The starting design is an antibody Fv that lies across the helices of FlgN, a flagellin biosynthesis protein from Lachnospiraceae.

Target: MEADYITIMIESLEKKTDVLGHIIELNRQQKLMLQDPNLLPEDFEKNMDYKSQLVDQLNLLDNGFEKLFQRVRETLQENKQQYAVQIEKMQTLIKAITEQTNTIQTQEIRNREEASRKFADVRDQVKGVRNSQKVVHQYYQNMMRQKSYAAQVIDNKK

Starting design: VH: EVQLLESGGRLVQPGGSLTLSCAASGFTFSDYFMSWLRQAPGKGLEWVSGIDGDGDDTYYAASVKGRFTISRDNSKNTLYLQMNSLTADDTAVYYCAKGKYPFFAIGEFDYWGQGTLVTVSS VL: DIQMTQSPSTLSASVGDRVNITCRASQSIFKELAWYQQKPGKAPKFLMYKVDKLHTGVPSRFSGSGSGTEFTLTISSLQPDDFATYYCQHSLANPWTFGQGTKVEIK

A model of the two together, with the target as the first chain:
């Protein structure tokens, strides 16, 4: 039972890297859209809607991972050598997630600046884009400031 | 072994109400996302509602939101669906289904019950 | 909502045939796709997830491929137990929607 849960923890981190990779790609597409003088604002909104769905999925993954970790925390701490391979794999995935998060934060800052310039005269459509960007921005700000307890413990061996 | 057994399906008149139950065994019920899905006669599958393991978060398809209420009793290993304001469009076999992963509200349903038939007809 | 469309709706085949079922999503679902098998009068059975990962106990003659918006379920050599209706389903976000089904019938 605990061994199965540890496997699921690894799978959830792998899924998180997949979701973050998709967000990186959506942000690359967004950059190209903002450089297109013929961009329709509704196409940009659709991109932001896709990102919002992926952010919702990240929140579910983070919550589930925390609950799993609390269930297996003692087993991992008391049997570190038995689970050394699994712990090392989780540490590698957490490092990859941190790098993806840094990349996304850089992309978000640049794309937000360009979107503000491009949509300065379209108030109602800019409001919809701003609301979506605020949700995404707040998620990453919270994640960067308050890295999940489980991820911090696994990464730092606290 | 995972077992899910639905009950409570019957004939009801339009506008009526009905509660479905699903008895669960063979897994730690309180750890898993649970859902109701349905299949109208001769039609495909439709996800209806879901609830997380501790019961704090509930989810509904647009077609049933405001009319149906999902709930669970973890001390009895039982999932419920309260259905109100029923219409002919709600006629279907209703399935209880278990989410694959503990603690995640992800719609991958690895075990299903046999279903219970709800018929809404005047 | 993400819409899932399957083709063909019905497929006639003989034991031993190779069978392909196509599923299309109205937007990218990346690799968040599951397949279910359903026989008449029975509940659906979980068959595959994440495009190509078999559920426990599913025979290796079942395989899957695709990403983004287009996916395929393949049965390499059809067996009598495989005559059923098959459904694809995206698992990206609620509401989780299904294709309309593909019925595999004996020829």
């Amino acid at each position: 039972m605990e061994a199965d849960y540890i496997t699921i923890m690894i799978e959830s981190l792998e899924k998180k890297t997949d979701v973050l990779g998709h967000i990186i790609e959506l942000n690359r597409q967004q950059k190209l859209m903002l450089q297109d003088p013929n961009l329709l604002p509704e196409d940009f909104e659709k991109n932001m809607d896709y990102k919002s769905q992926l952010v919702d999925q990240l929140n579910l993954l983070d919550n589930g991972f925390e609950k799993l970790f609390q269930r297996v925390r003692e087993t991992l701490q008391e049997n570190k050598q038995q689970y050394a391979v699994q712990i090392e794999k989780m540490q590698t995935l957490i490092k990859a997630i941190t790098e993806q998060t840094n990349t996304i934060q850089t992309q978000e800052i640049r794309n937000r600046e360009e979107a503000s310039r491009k949509f300065a005269d379209v108030r109602d459509q800019v409001k919809g884009v701003r609301n979506s960007q605020k949700v995404v921005h707040q998620y990453y700000q919270n994640m960067m400031r308050q890295k999940s307890y489980a991820a911090q413990v696994i990464d730092n061996k606290k | 072994e995972v077992q899910l057994l639905e009950s409570g399906g019957r004939l009801v008149q339009p506008g009526g109400s009905l509660t479905l139950s699903c008895a669960a065994s063979g897994f730690t019920f309180s750890d898993y996302f649970m859902s109701w899905l349905r299949q109208a006669p001769g039609k495909g599958l439709e996800w209806v509602s879901g609830i997380d393991g501790d019961g704090d978060d509930t989810y509904y398809a647009a077609s049933v939101k405001g009319r149906f209420t999902i709930s669970r009793d973890n001390s009895k290993n039982t999932l419920y669906l309260q259905m109100n304001s029923l219409t002919a469009d709600d006629t279907a076999v209703y399935y209880c289904a278990k989410g694959k992963y503990p603690f995640f509200a992800i719609g991958e349903f690895d075990y299903w019950g046999q279903g219970t038939l709800v018929t809404v007809s005047s | 909502d993400i819409q899932m469309t399957q083709s063909p709706s019905t497929l006639s085949a003989s034991v031993g045939d190779r069978v392909n079922i196509t599923c299309r999503a109205s937007q990218s679902i990346f690799k968040e796709l599951a397949w279910y098998q359903q026989k008449p009068g029975k509940a659906p059975k979980f068959l595959m997830y994440k495009v190509d990962k078999l559920h426990t106990g599913v025979p290796s003659r079942f395989s899957g491929s695709g990403s983004g918006t287009e996916f395929t379920l393949t049965i390499s050599s059809l067996q009598p137990d495989d005559f059923a209706t098959y459904y694809c389903q995206h698992s990206l976000a609620n509401p989780w929607t299904f294709g309309q089904g593909t019925k595999v019938e004996i020829k």

Binder residues are marked HC (heavy chain) or LC (light chain), unmarked residues are the target's, and numbering is sequential along each chain. In CDR-H3, HC P102, HC F103 and HC F104 cover a largely nonpolar surface around Y5, I8, L61 and L68. LC F30 rests against H22 and L54, and LC Q27 meets Y50 and Q53. Salt bridges join HC D31 to R71, HC D54 to K67, LC E32 to K15 and LC K50 to D18.

Every structure and effect on binding here comes from computation, not experiment. Each mutant is compared with the reference, the best design so far.

## Mutant 1

What does HC P102D do, given that the proline sits against Y5 and I8?

Predicted affinity falls sharply, and no reliable pose emerges. Aspartate probably suits this nonpolar patch poorly and loosens the loop.

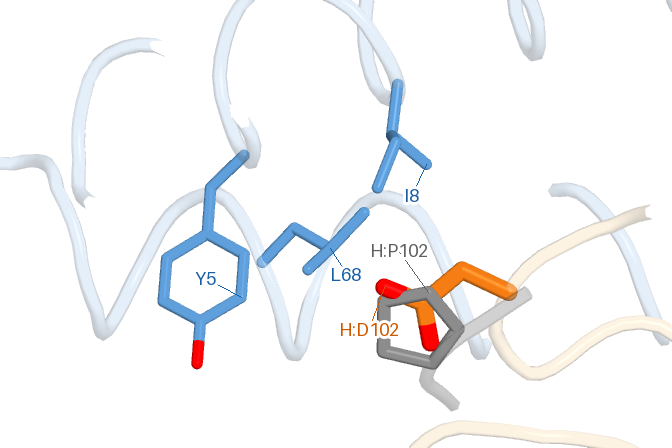
HC P102D near Y5, I8 and L68, with the old side chain gray, the new one orange and target residues blue. Each close-up shows one of several predicted models, with close polar atoms joined by dashes; only those that persist from model to model count as bonds in the text.

## Mutant 2

HC Y101 grazes I8 and E11, HC F103 lies against K67, L68 and R71, and LC S91 brushes Q57. How do HC Y101W, HC F103V and LC S91N fare together?

Predicted binding is greatly reduced, with no dependable pose. Valine may be too short to replace the ring, though the other changes could contribute.

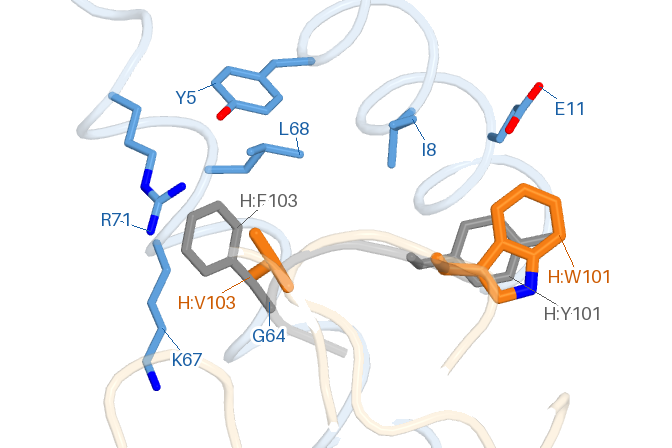
HC F103V and HC Y101W near I8, E11, K67, L68 and R71.

## Mutant 3

HC Y32 skims Y5, HC D54 pairs with K67, and LC F30 contacts H22 and L54. What follows from HC Y32R, HC D54N and LC F30R?

The mutant badly underperforms in silico and cannot be placed confidently. All three changes make the binder more positive, plausibly a poor match for K15, K67 and R71.

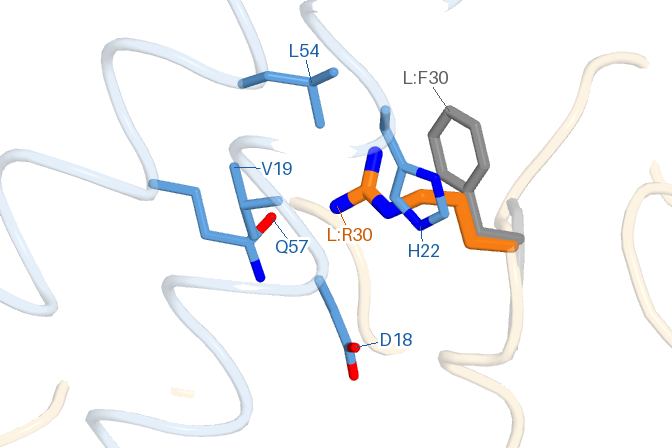
LC F30R laid onto the reference pose, near D18, H22 and L54.

## Mutant 4

HC I106 lightly touches K15 and L61, LC F30 meets H22 and L54, and LC D52 has no stable contact. What about HC I106L, LC F30W and LC D52S?

Predicted affinity rises, and this becomes the reference. The leucine settles against K15, the tryptophan additionally reaches L26, and HC F104 gains F65. Fuller packing may explain the gain, but no change is isolated.

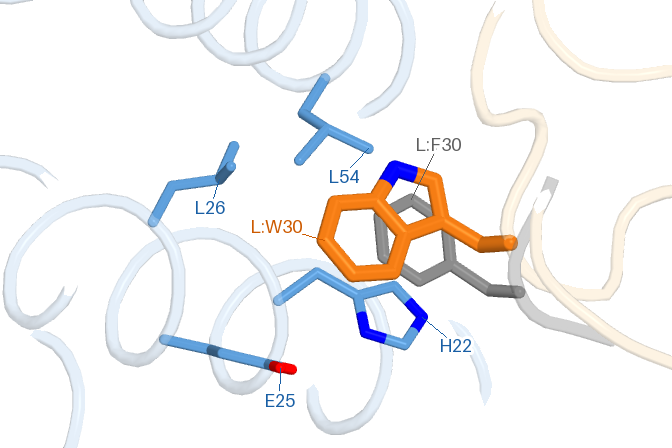
LC F30W near H22, L26 and L54.

## Mutant 5

HC F104 nestles among S12, L61, G64, F65 and L68. What is the effect of HC F104A?

It is predicted to be very harmful. Alanine merely grazes L60, and HC D54 loses K67. New contacts, including a bridge from HC K100 to E11, apparently cannot replace the ring's burial.

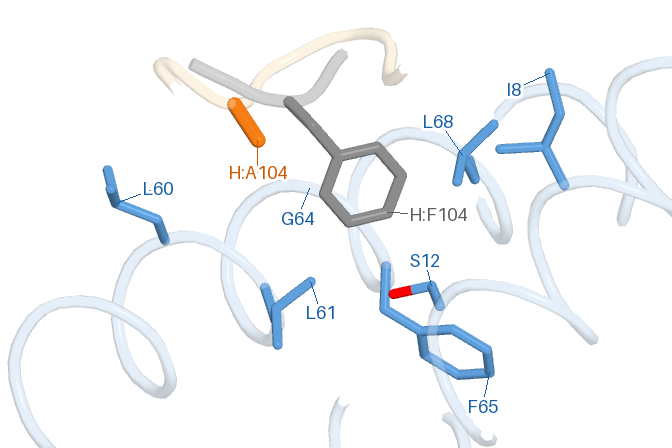
HC F104A near S12, L60, L61, F65 and L68.

## Mutant 6

HC D54 bridges to K67, HC A105 brushes L60, and HC L106 leans on K15. What happens with HC D54N, HC A105P and HC L106P?

Predicted binding is reduced. HC P105 presses on L60, but the other two positions lose their partners, and HC F104 trades S12 and F65 for L60. The prolines may distort the loop.

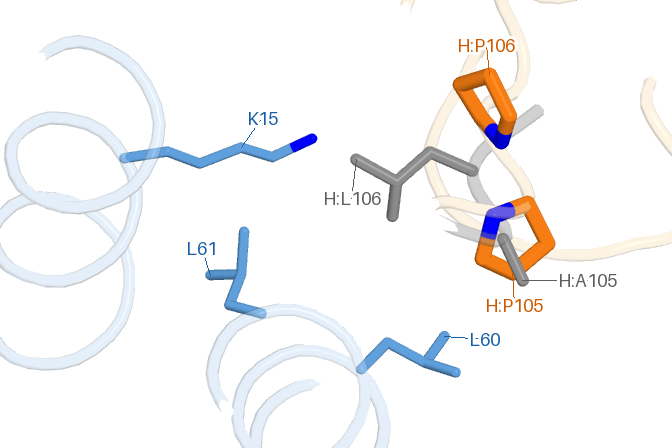
HC L106P and HC A105P near K15, L60 and L61.

## Mutant 7

LC W30 touches H22, L26 and L54, while HC D57 and LC N94 make no lasting contact. How do HC D57S, LC W30Y and LC N94D compare?

The mutant outperforms the reference in silico and replaces it. Tyrosine keeps H22 and L54 but gives up L26, and the other two positions remain unengaged. The contacts do not explain the gain.

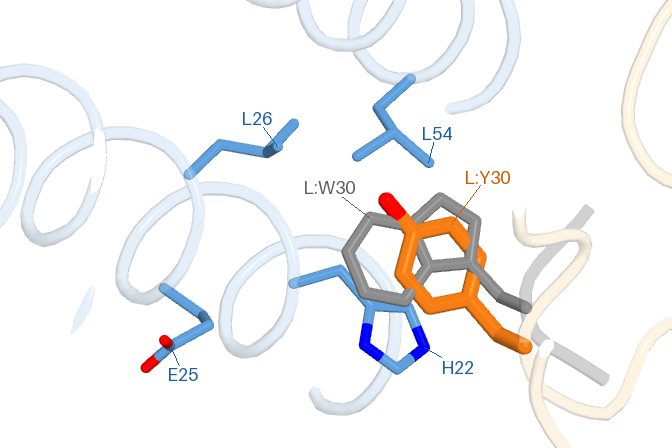
LC W30Y near H22, L26 and L54.

## Mutant 8

HC D52 skims K67, HC F104 fills the site around L61 and F65, and LC L92 grazes Q53, L54 and Q57. What comes of HC D52W, HC F104Q and LC L92N?

Predicted affinity falls. Tryptophan spreads over L60, N63, G64 and K67, but glutamine rests only against I8 and asparagine just brushes Q57. Losing the buried phenyl ring probably outweighs the added surface.

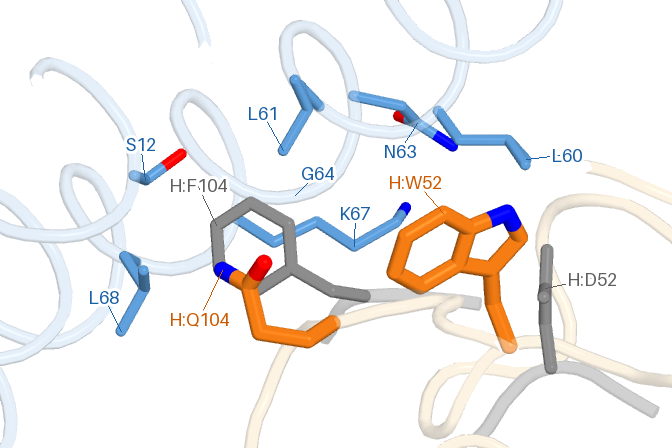
HC F104Q and HC D52W near L60, L61, N63 and K67.

## Mutant 9

HC D54 pairs with K67, HC F103 spans Y5, G64, K67, L68 and R71, and LC L92 sits loosely by Q53, L54 and Q57. What do HC D54S, HC F103D and LC L92Y bring?

Predicted affinity falls steeply, leaving no trustworthy pose. A carboxylate in place of a broadly packed ring is one likely cause, and removing the partner of K67 is another.

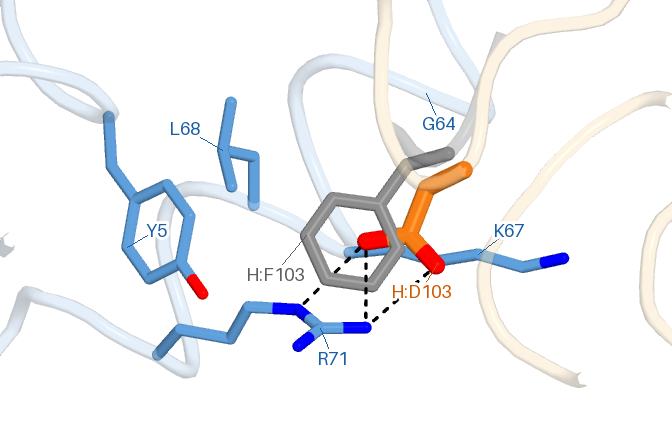
HC F103D near Y5, K67, L68 and R71.

## Mutant 10

HC D31 bonds to Y5 and R71, while HC F103 and HC F104 cover the patch around G64 and L68. How does the design respond to HC D31N, HC F103S and HC F104L?

The set is predicted to be severely harmful, and the pose is uncertain. Removing both rings and a charge probably strips away too much of the interface.

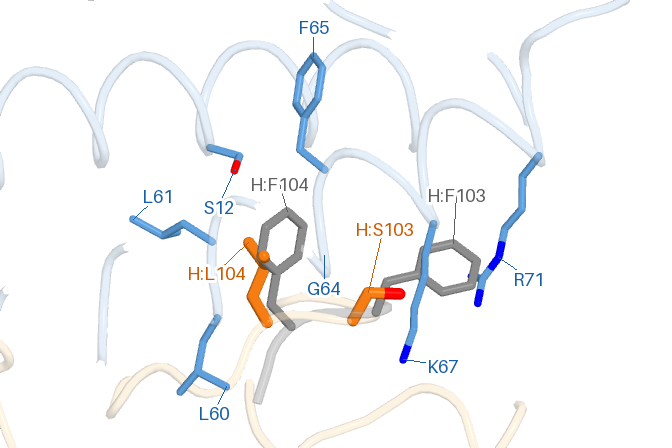
HC F104L and HC F103S near L61, F65, K67 and R71.

## Mutant 11

HC L106 lies along K15. What does HC L106T do?

Predicted binding is much reduced, and threonine finds no stable contact. Leucine's longer nonpolar side chain may better suit the lysine's carbon stem or support the loop, though one lost contact hardly explains so large a drop.

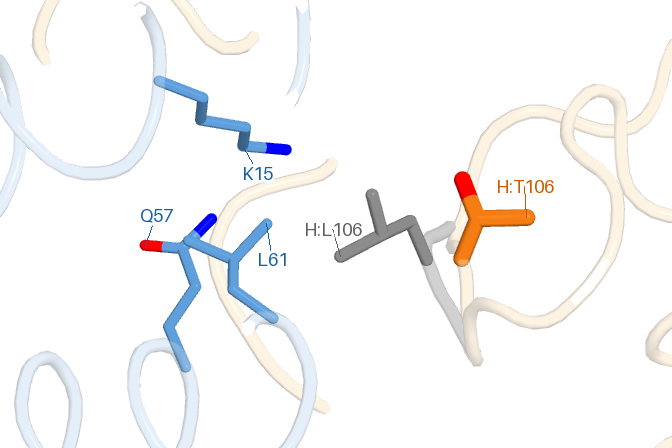
HC L106T near K15, Q57 and L61.

## Mutant 12

HC D52 brushes K67, HC D54 bridges to it, and HC P102 contacts Y5 and I8. Where do HC D52S, HC D54A and HC P102L lead?

The mutant underperforms heavily in silico. The pose shifts, serine and alanine miss K67, leucine keeps only Y5, and HC D31 loses both its bonds. Lost charge pairing and altered loop shape could both be responsible.

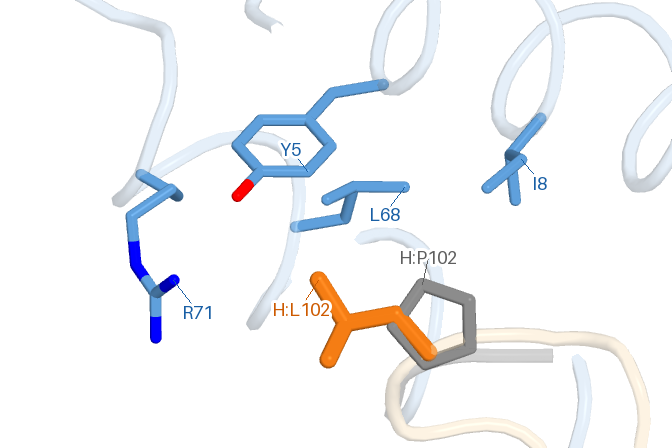
HC P102L near Y5, I8 and R71.

## Mutant 13

HC F103 reaches from Y5 to R71, HC F104 sits among S12, L61 and F65, and LC Y30 meets H22 and L54. What results from HC F103L, HC F104Y and LC Y30W?

Predicted affinity falls a long way. Tyrosine hydrogen-bonds to S12 and the F65 backbone, but leucine loses Y5 and G64, and tryptophan leaves L54. The new bonds may not repay the lost packing and the burial of a hydroxyl.

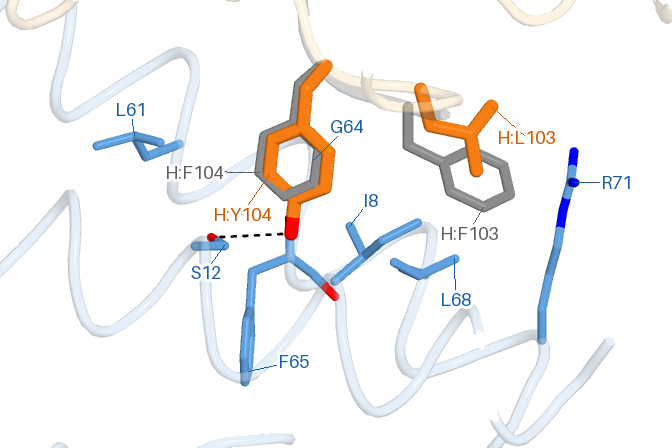
HC F104Y and HC F103L near S12, F65, L68 and R71.

## Mutant 14

LC L92 makes glancing contact with Q53, L54 and Q57. What is the effect of LC L92H?

Predicted binding is improved, making this the reference. Histidine hydrogen-bonds to both glutamines and lies against L54, while its backbone also bonds to Q57. These bonds likely outweigh the packing lost between HC L106 and K15 and between LC Y30 and L54, as well as the broken bridge to D18.

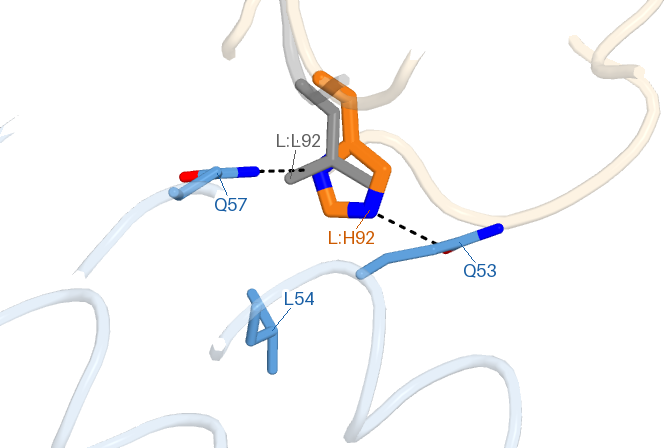
LC L92H near Q53, L54 and Q57.

## Mutant 15

HC D54 pairs with K67, HC P102 rests on Y5 and I8, and HC A105 skims L60. How do HC D54E, HC P102G and HC A105V fare?

The combination is predicted to be very harmful. Valine engages L60, but glutamate only grazes K67, glycine scarcely reaches I8, and HC F103 loses Y5 and G64. Without proline, the loop may position that ring less well.

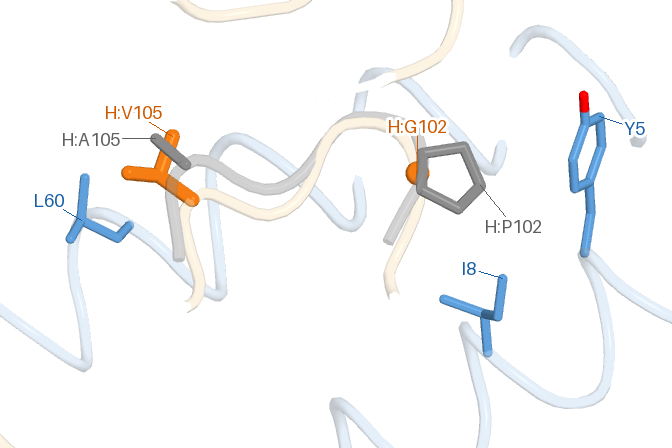
HC P102G and HC A105V near Y5, I8 and L60.

## Mutant 16

HC A105 brushes L60, LC H92 bonds to Q53 and Q57, and LC A93 sits against Q53. What happens with HC A105M, LC H92L and LC A93S?

Predicted affinity falls. Methionine covers L60, but leucine retains only the backbone bond to Q57, and serine hardly meets Q53. Losing the histidine's hydrogen bonds is the likeliest cause, given mutant 14.

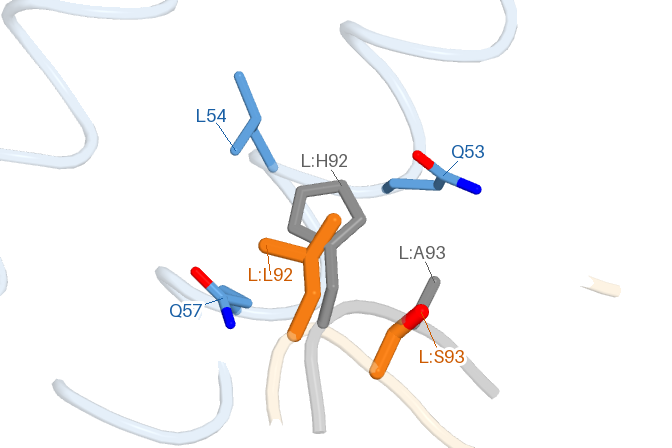
LC H92L and LC A93S near Q53, L54 and Q57.

## Mutant 17

HC Y59 now rests on L60, HC L106 grazes K15, and LC Y30 lies against H22. What do HC Y59F, HC L106I and LC Y30G do?

Predicted binding is sharply reduced. Phenylalanine keeps L60, but isoleucine and glycine hold no contact, and the pose shifts. Removing the ring beside H22 may unseat the binder, although losing the leucine could also matter.

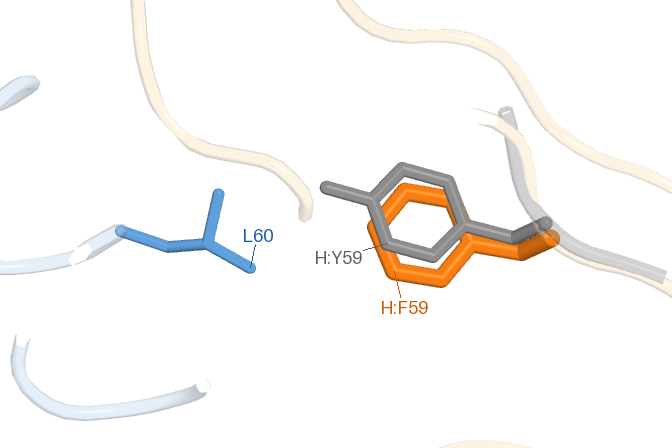
HC Y59F near L60, with the reference binder laid onto the new pose.

## What the predictions favor

The best design is mutant 14, which far outperforms the start in silico. It carries HC D57S, HC I106L, LC F30Y, LC D52S, LC L92H and LC N94D.

Final design: VH: EVQLLESGGRLVQPGGSLTLSCAASGFTFSDYFMSWLRQAPGKGLEWVSGIDGDGDSTYYAASVKGRFTISRDNSKNTLYLQMNSLTADDTAVYYCAKGKYPFFALGEFDYWGQGTLVTVSS VL: DIQMTQSPSTLSASVGDRVNITCRASQSIYKELAWYQQKPGKAPKFLMYKVSKLHTGVPSRFSGSGSGTEFTLTISSLQPDDFATYYCQHSHADPWTFGQGTKVEIK

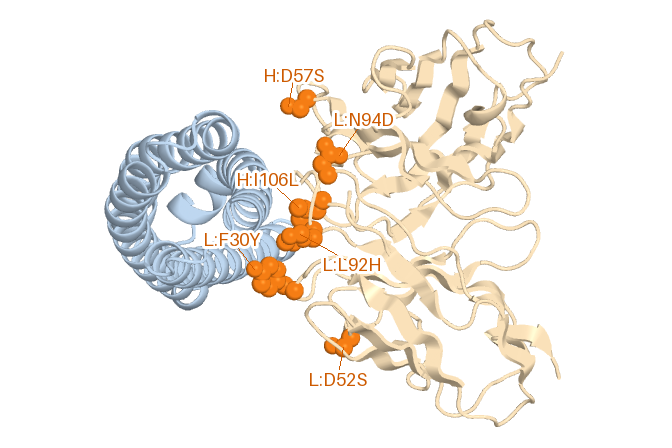
The final complex, with the target pale blue, the binder pale orange and side chains that differ from the start as orange spheres.

The predictions favor a nonpolar core, with HC P102 against Y5 and I8, and HC F103 and HC F104 over the surface around G64 and L68. Single changes support keeping HC P102, HC F104 and nearby HC L106, whereas the case for HC F103 rests on combined changes.

Around this core they favor LC H92 for hydrogen bonding to Q53 and Q57. Less directly, they support an aromatic residue such as LC Y30 beside H22, and acids facing the target's basic residues: HC D31 at R71, HC D52, HC D54 and HC D56 at K67, and LC E32 at K15. They disfavor shrinking the core rings, putting polar or charged groups into the core, adding prolines to CDR-H3 and giving up those salt bridges.